Substitutions in a nanobody designed against a DUF305 protein

The binder, a 126-residue nanobody, covers a mostly helical surface of a DUF305 domain-containing protein from Alphaproteobacteria. This surface mixes charged and hydrophobic side chains and includes a short loop between helices.

Target sequence: MNHEGHGEHQAEGLSDNPVIRDYQVANNRMHADMAIEFSGDADLDFLRGMIPHHQGAIDMARVVLDHGSDPEVGKLAQAIIEAQEKEIAQMKKWLSDRSQ

Starting nanobody: EVQLLESGGGEVQPGGSLRLSCAASGFTFSNSIMSWYRQAPGKQREWVSTIGRSGYTYYAESVKGRFTISRDNAKNTLYLQMSSLRAEDTAVYYCAATERLDDDGDSSYGDYRKYWGQGTLVTVKP

This is the structural model for those sequences.
Amino acid sequence: MNHEGHGEHQAEGLSDNPVIRDYQVANNRMHADMAIEFSGDADLDFLRGMIPHHQGAIDMARVVLDHGSDPEVGKLAQAIIEAQEKEIAQMKKWLSDRSQ
Amino acid sequence: EVQLLESGGGEVQPGGSLRLSCAASGFTFSNSIMSWYRQAPGKQREWVSTIGRSGYTYYAESVKGRFTISRDNAKNTLYLQMSSLRAEDTAVYYCAATERLDDDGDSSYGDYRKYWGQGTLVTVKP
């Protein structure tokens, strides 16, 4: 009685609002990519987890650049992208070096 | 094949104006965040300006008030109107696109893809 067996036939998870939807997509991707199996090596696990975490921040910054109207927030978002792309490149290089 | 083809560079006197264009093909221009970057000789490439899919614009402090970014989605073209040009604006200017490929939230979706143009040289004479 208290439970609708088939529920409403609306899609779940994503909003029809394009701003909310874009943040939801960025958040969902980050969580999926961060669901790694930790090895117990603190250095490797940091690198493997921090790359998708940084990508999530970049994805959210792109939502701001795409939809936002505050020039100071947009400037911060651009700075986040520039800095964290460099950090991702460095972390990927370190992972590659260690697999040799 | 993705192409970003910049044009409109050249030599100009200090205080002068130029309009750069970037013709885009091979990707969904209207679904992309578009940017201009520049690289002076011996310097690292630096961000100049960004225009989002909704038309909002952002500028580096060094160009704010002098440069105007715009886009024409019907022509797949990005523009940079430059005015009050100074010697420090001398650089190769690059068009960049960040394309959003997939908006299906229930499946694996593609990353943003970043594309770069070949550059166009702007020289502000001493």

Every structure, and every gain, loss or tie in affinity, is computed rather than measured. Numbering is sequential along each chain and follows no antibody scheme. Each candidate is made from the parent sequence, the best design so far. Substituted residues are always the binder's, and the partners they touch are the target's.

The first candidate is Y58F in CDR2. The tyrosine lies against target L65, P71 and G74 and hydrogen-bonds to the backbone of V64 and G68. If Y58F goes ahead, the parent sequence is predicted to be outperformed as a binder. Phenylalanine keeps the packing without the hydrogen bonds, so the hydroxyl may not repay the cost of leaving water. Y58F is carried forward.

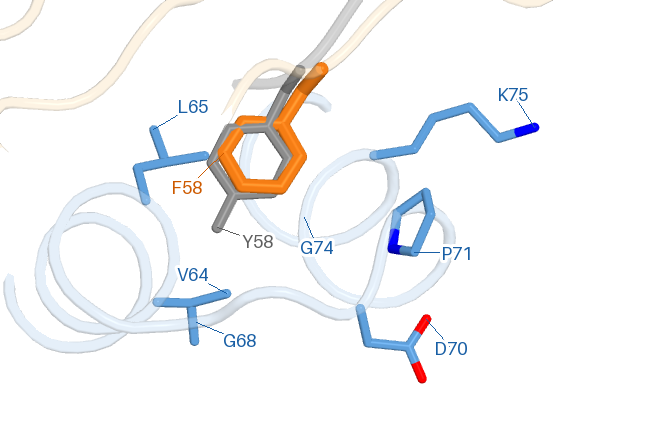
Y58F, with the old side chain in gray, the new in orange, and target residues including L65, P71 and G74 in blue. Only one of the repeated predictions is pictured each time, with dashes for its possible hydrogen bonds; only those that persist from model to model count as bonds in the text.

Y56E replaces a CDR2 tyrosine resting on target H67, G68 and S69. Incorporating it is expected to reduce affinity sharply. No reliable binding pose emerges. A flat ring probably covers this turn much better than a carboxylate, which prefers water.

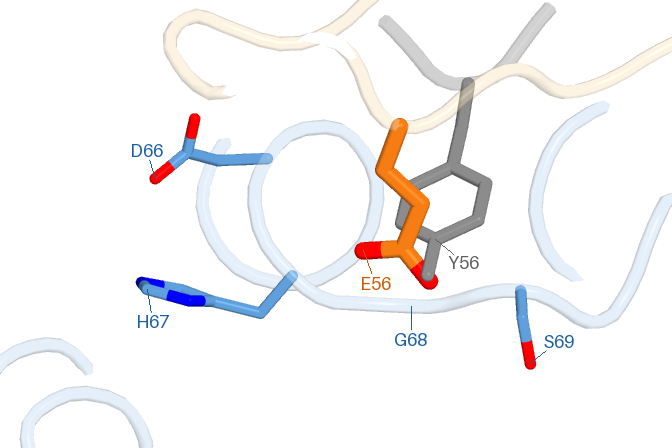
Y56E beside target H67, G68 and S69.

S107Y changes a CDR3 serine with no consistent target contact. The variant's predicted affinity, set against the parent sequence, comes out even. The tyrosine reaches target V25, apparently to little benefit, and serine stays.

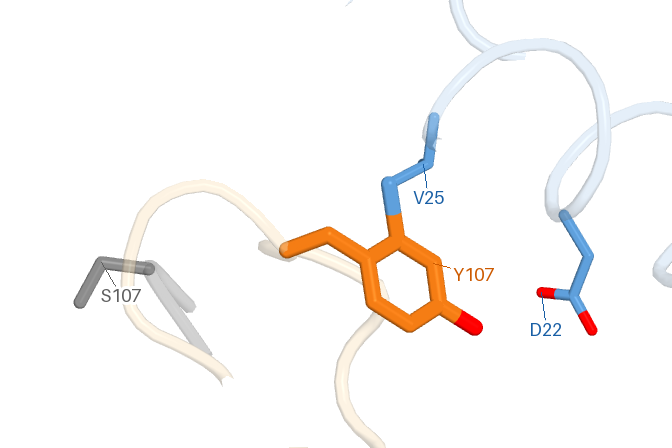
S107Y near target D22 and V25, with the old binder laid onto the new pose.

I33R alters a CDR1 isoleucine that sits against target R62 and D66. If it goes ahead, the parent sequence is predicted to be by far the better binder. The complex cannot be modelled with confidence. Arginine may be too long here, and it would bring positive charge close to target R62.

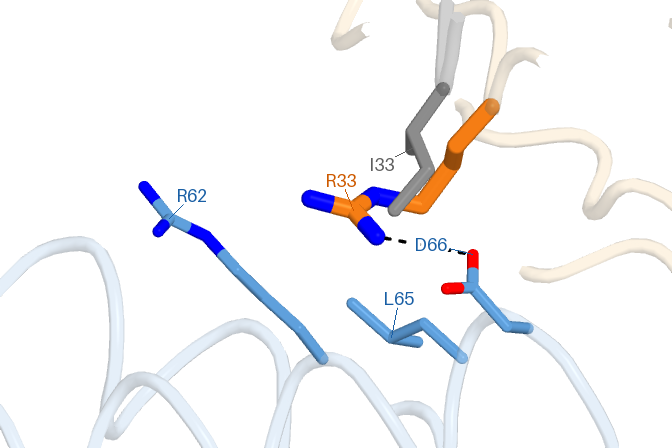
I33R beside target R62, L65 and D66.

I33F puts a ring in place of the same isoleucine. Incorporating it is expected to leave affinity about the same. Phenylalanine touches target R62 and L65. Binder Y112 gains a hydrogen bond to target D66 while binder R53 and S54 lose theirs, so the changes may cancel. Isoleucine stays.

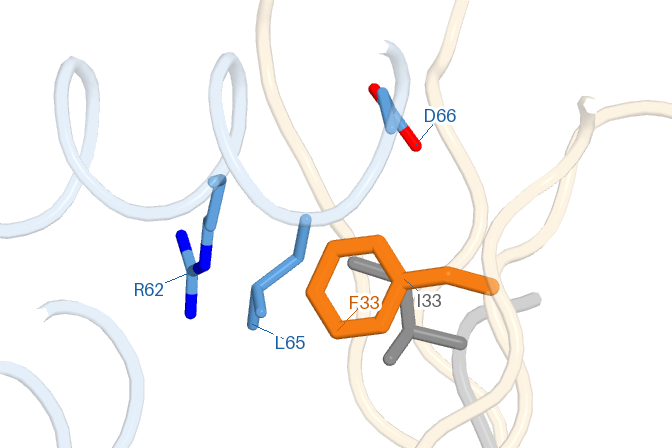
I33F beside target R62, L65 and D66.

Y109F changes a CDR3 tyrosine that touches target V25 and R29 in the starting design but has no stable partner in the parent sequence. Computed affinity comes out even. Phenylalanine meets V25, a contact that seems to add little, and is not kept.

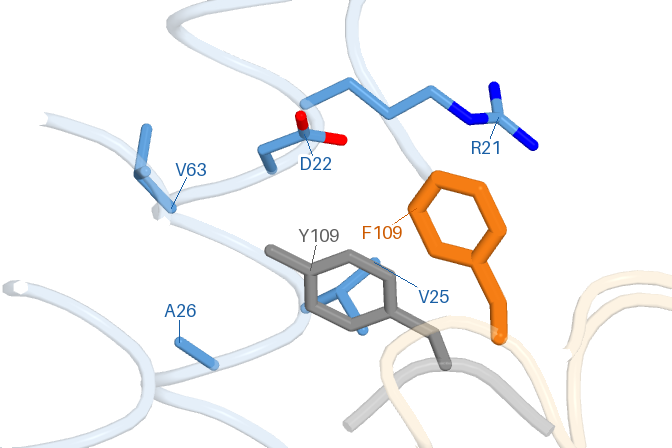
Y109F near target R21, D22, V25 and A26.

Y109L swaps that unengaged tyrosine for leucine. If it goes ahead, the parent sequence is predicted to be matched as a binder. Leucine finds no lasting contact, and a new salt bridge from binder K64 to target E72 brings no evident gain. Tyrosine stays.

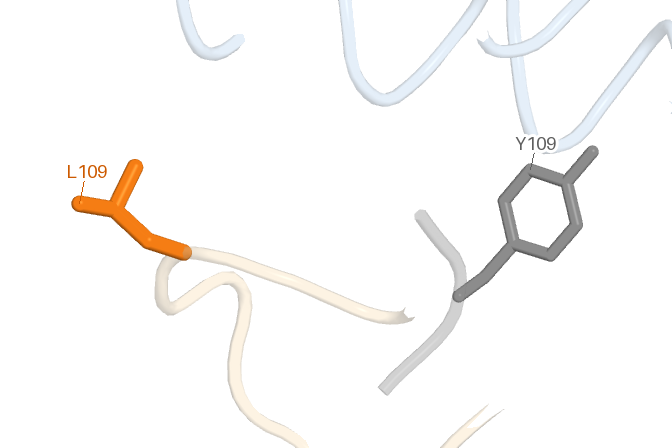
Y109L, with the old binder laid onto the new pose and no target residue close enough to draw.

F58G removes the ring that covers target L65, P71 and G74. Incorporating it is expected to reduce affinity greatly. The variant has no convincing pose, probably because glycine leaves the hydrophobic patch bare and may also loosen the binder's backbone.

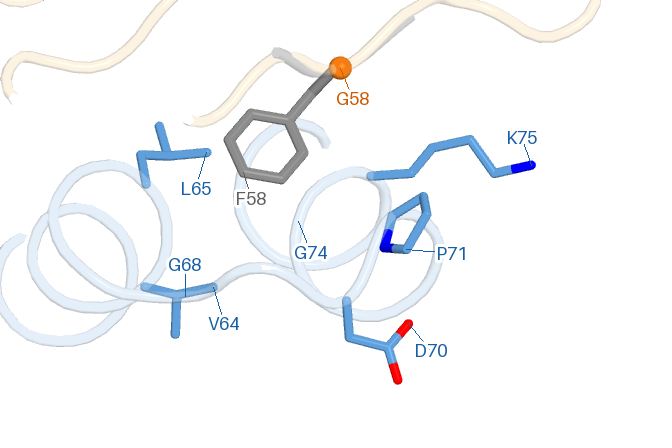
F58G laid onto the earlier design's pose, near target L65, P71 and G74.

Y109I again replaces the CDR3 tyrosine that lacks a regular partner. Modelled affinity comes out level with that of the parent sequence, which is retained. Isoleucine does not engage the target either, suggesting that this side chain contributes little to the interface.

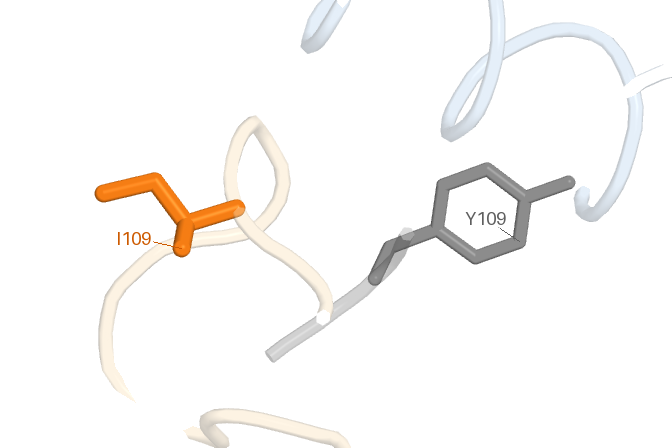
Y109I, with the old binder laid onto the new pose and no target residue within drawing range.

R53Y replaces a CDR2 arginine that holds target D66 through a salt bridge, packing and a backbone hydrogen bond. If it goes ahead, the parent sequence is predicted to be much the better binder. No dependable pose is found. Losing the charge pairing while adding a rigid, bulky ring is a plausible cause.

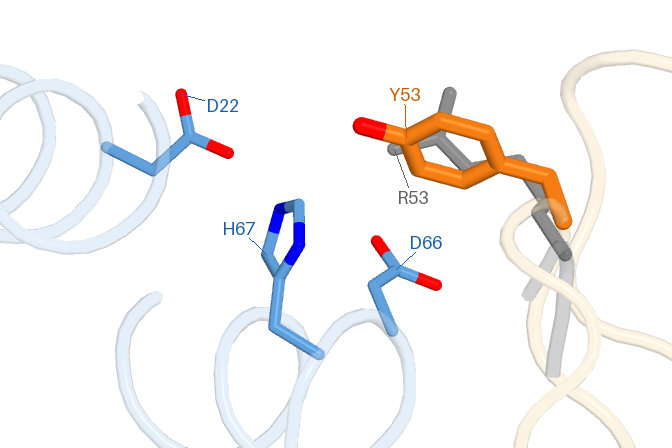
R53Y near target D22, D66 and H67.

I33Q puts an amide where isoleucine leans on target R62 and D66. Incorporating it is expected to boost affinity. Glutamine packs against R62, L65 and D66, and hydrogen-bonds to D66 and to both the side chain and backbone of R62. Binder T98 also gains a hydrogen bond to R62. An amide can both donate and accept, which likely suits these oppositely charged neighbours. I33Q joins Y58F in the parent sequence.

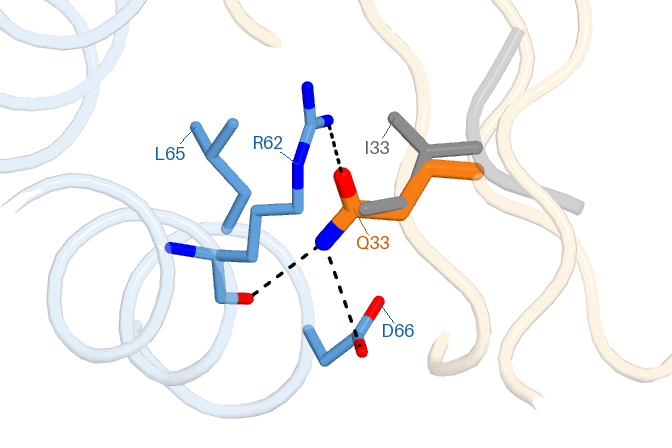
I33Q beside target R62, L65 and D66.

Q33L exchanges that glutamine, bonded to target R62 and D66, for a nonpolar residue of similar size. The variant's predicted affinity comes out behind. Leucine touches only target L65, and the bond from binder T98 disappears too. This supports the idea that glutamine's advantage lies in its polar group.

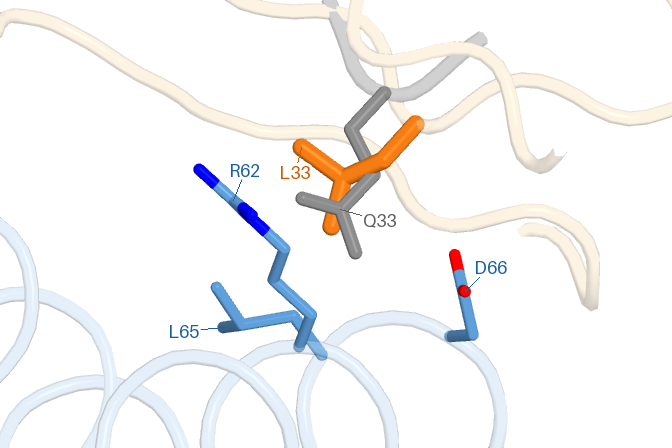
Q33L beside target R62, L65 and D66.

T98I changes the CDR3 threonine that touches and hydrogen-bonds to target R62. If it goes ahead, the variant is predicted to match the parent sequence as a binder. Isoleucine keeps only the packing. Binder S54 gains a hydrogen bond to target H67, while binder Q33 loses some packing and binder Y37 loses its bond to target E82. The threonine's hydrogen bond looks dispensable, but with no net gain T98 stays.

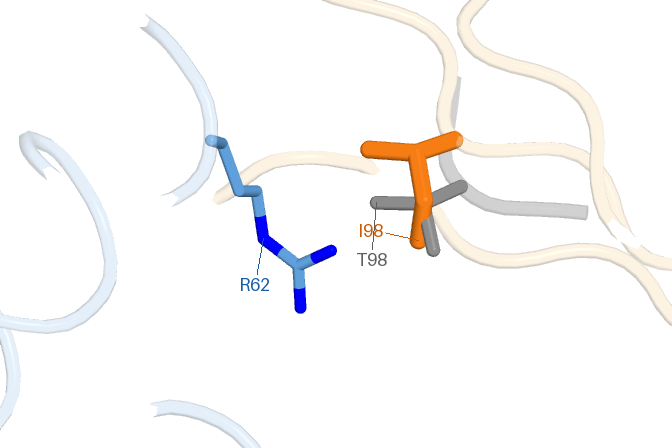
T98I beside target R62.

D106G removes a CDR3 aspartate that only grazes target Q10 and A11. Incorporating it is not expected to alter affinity much. Glycine makes no persistent contact. Binder Y109 now reaches target V25 and binder G110 loses its backbone hydrogen bond to target R29, perhaps an even trade. The substitution is set aside.

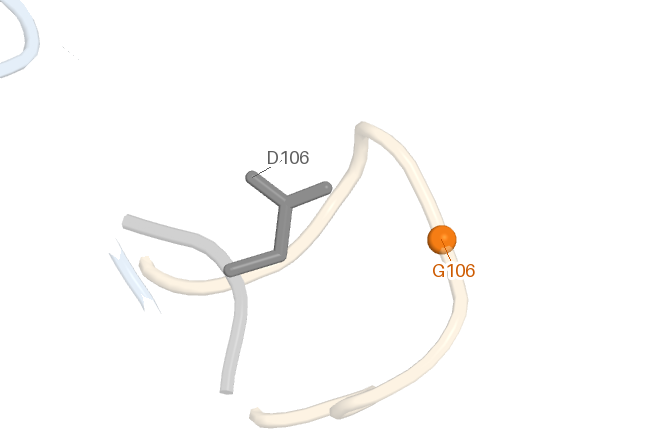
D106G, with the old binder laid onto the new pose and no target residue near enough to show.

G52M adds a side chain to a CDR2 glycine that lightly brushes target L65 and D66. Set against the parent sequence, computed affinity comes out far behind. The binder cannot be placed reliably. There is probably no room for methionine, so even a faint contact can mark a tight spot.

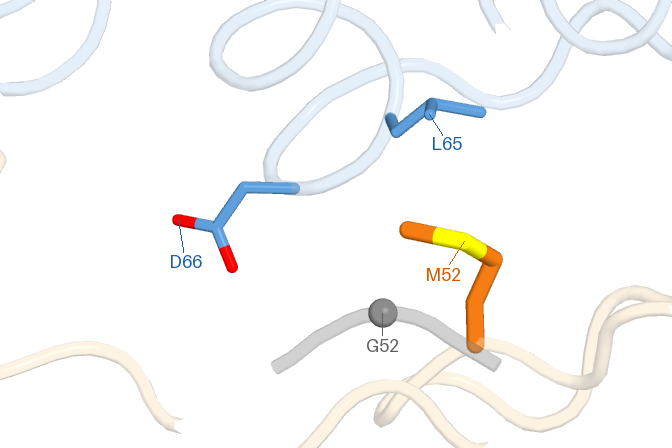
G52M beside target L65 and D66.

F58Q places an amide where the ring meets target L65, P71 and G74. If it goes ahead, the parent sequence is predicted to bind far better than the variant. Glutamine retains only G74. Binder Q33, Y56 and G110 also lose contacts with target L65, H67 and R29, respectively, suggesting that the ring helps seat the wider interface.

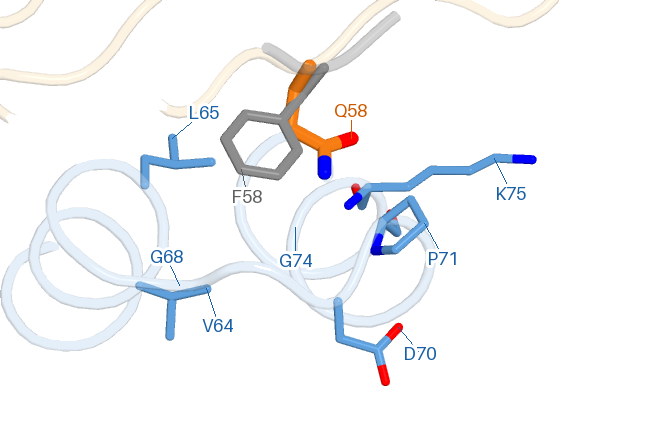
F58Q near target L65, P71 and G74.

R53H replaces the arginine, which in the current parent sequence forms salt bridges with target D22 and D66. Incorporating it is expected to reduce affinity. Histidine preserves the packing and backbone hydrogen bond with D66 but neither salt bridge. Being shorter and mostly neutral, it presumably serves these acidic residues less well.

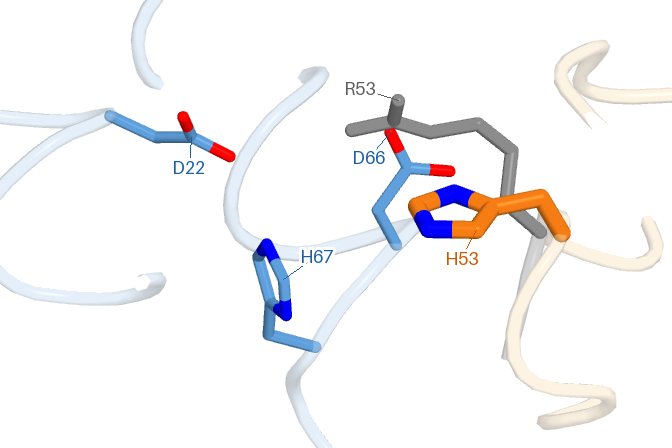
R53H near target D22, D66 and H67.

G110M changes a CDR3 glycine whose only contact is a backbone hydrogen bond to target R29. The variant's predicted affinity comes out ahead. Methionine keeps that bond and settles against target D22, V25, A26 and D59, likely filling space that glycine leaves empty. Elsewhere, binder W47 gains contact with target K75, and binder E61 comes near the similarly charged target E72. G110M is carried forward.

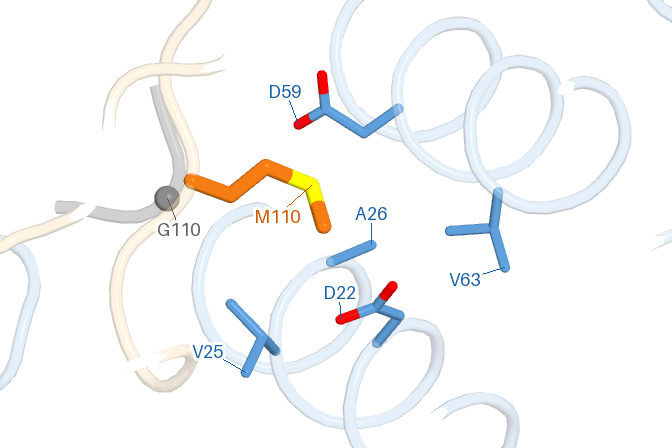
G110M among target D22, V25, A26 and D59.

S54R replaces a CDR2 serine hydrogen-bonded to the backbone of target D66. If it goes ahead, the parent sequence is predicted to be equalled as a binder. Arginine gives up the bond and lies against target D66 and H67, which may compensate. Serine stays.

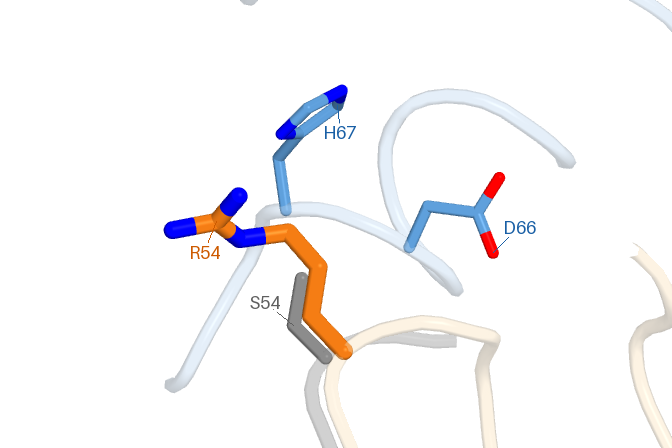
S54R beside target D66 and H67.

The best design overall carries I33Q, Y58F and G110M. It is predicted to bind far better than the starting nanobody, with moderate confidence in the modelled interface.

Final nanobody: EVQLLESGGGEVQPGGSLRLSCAASGFTFSNSQMSWYRQAPGKQREWVSTIGRSGYTFYAESVKGRFTISRDNAKNTLYLQMSSLRAEDTAVYYCAATERLDDDGDSSYMDYRKYWGQGTLVTVKP

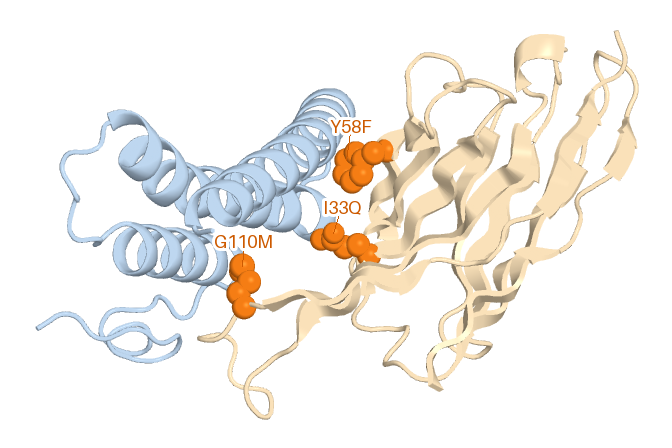
The final complex, with the target in pale blue, the binder in pale orange, and the I33Q, Y58F and G110M side chains as orange spheres.

The predictions favor a binder that grips the target from R62 to G74. That means phenylalanine at binder position 58 over target L65 and P71, a neutral donor and acceptor at 33 for target R62 and D66, and a long, positive side chain at 53 for target D66. They also favor keeping tyrosine at 56 and glycine at 52, although each is compared with just one alternative. Methionine at 110 extends the packing toward target V25 and A26. Binder framework residues Y37, W47 and K114 contact target Q78, E82 and E85 between them, but their importance is untested.

The substitutions tried at binder positions 54, 98, 106, 107 and 109 make little predicted difference, even when they add a contact. The predictions argue against losing the ring at 58, placing glutamate at 56, adding bulk at 52, giving up the charge at 53, and trading the amide at 33 for a nonpolar or positively charged side chain.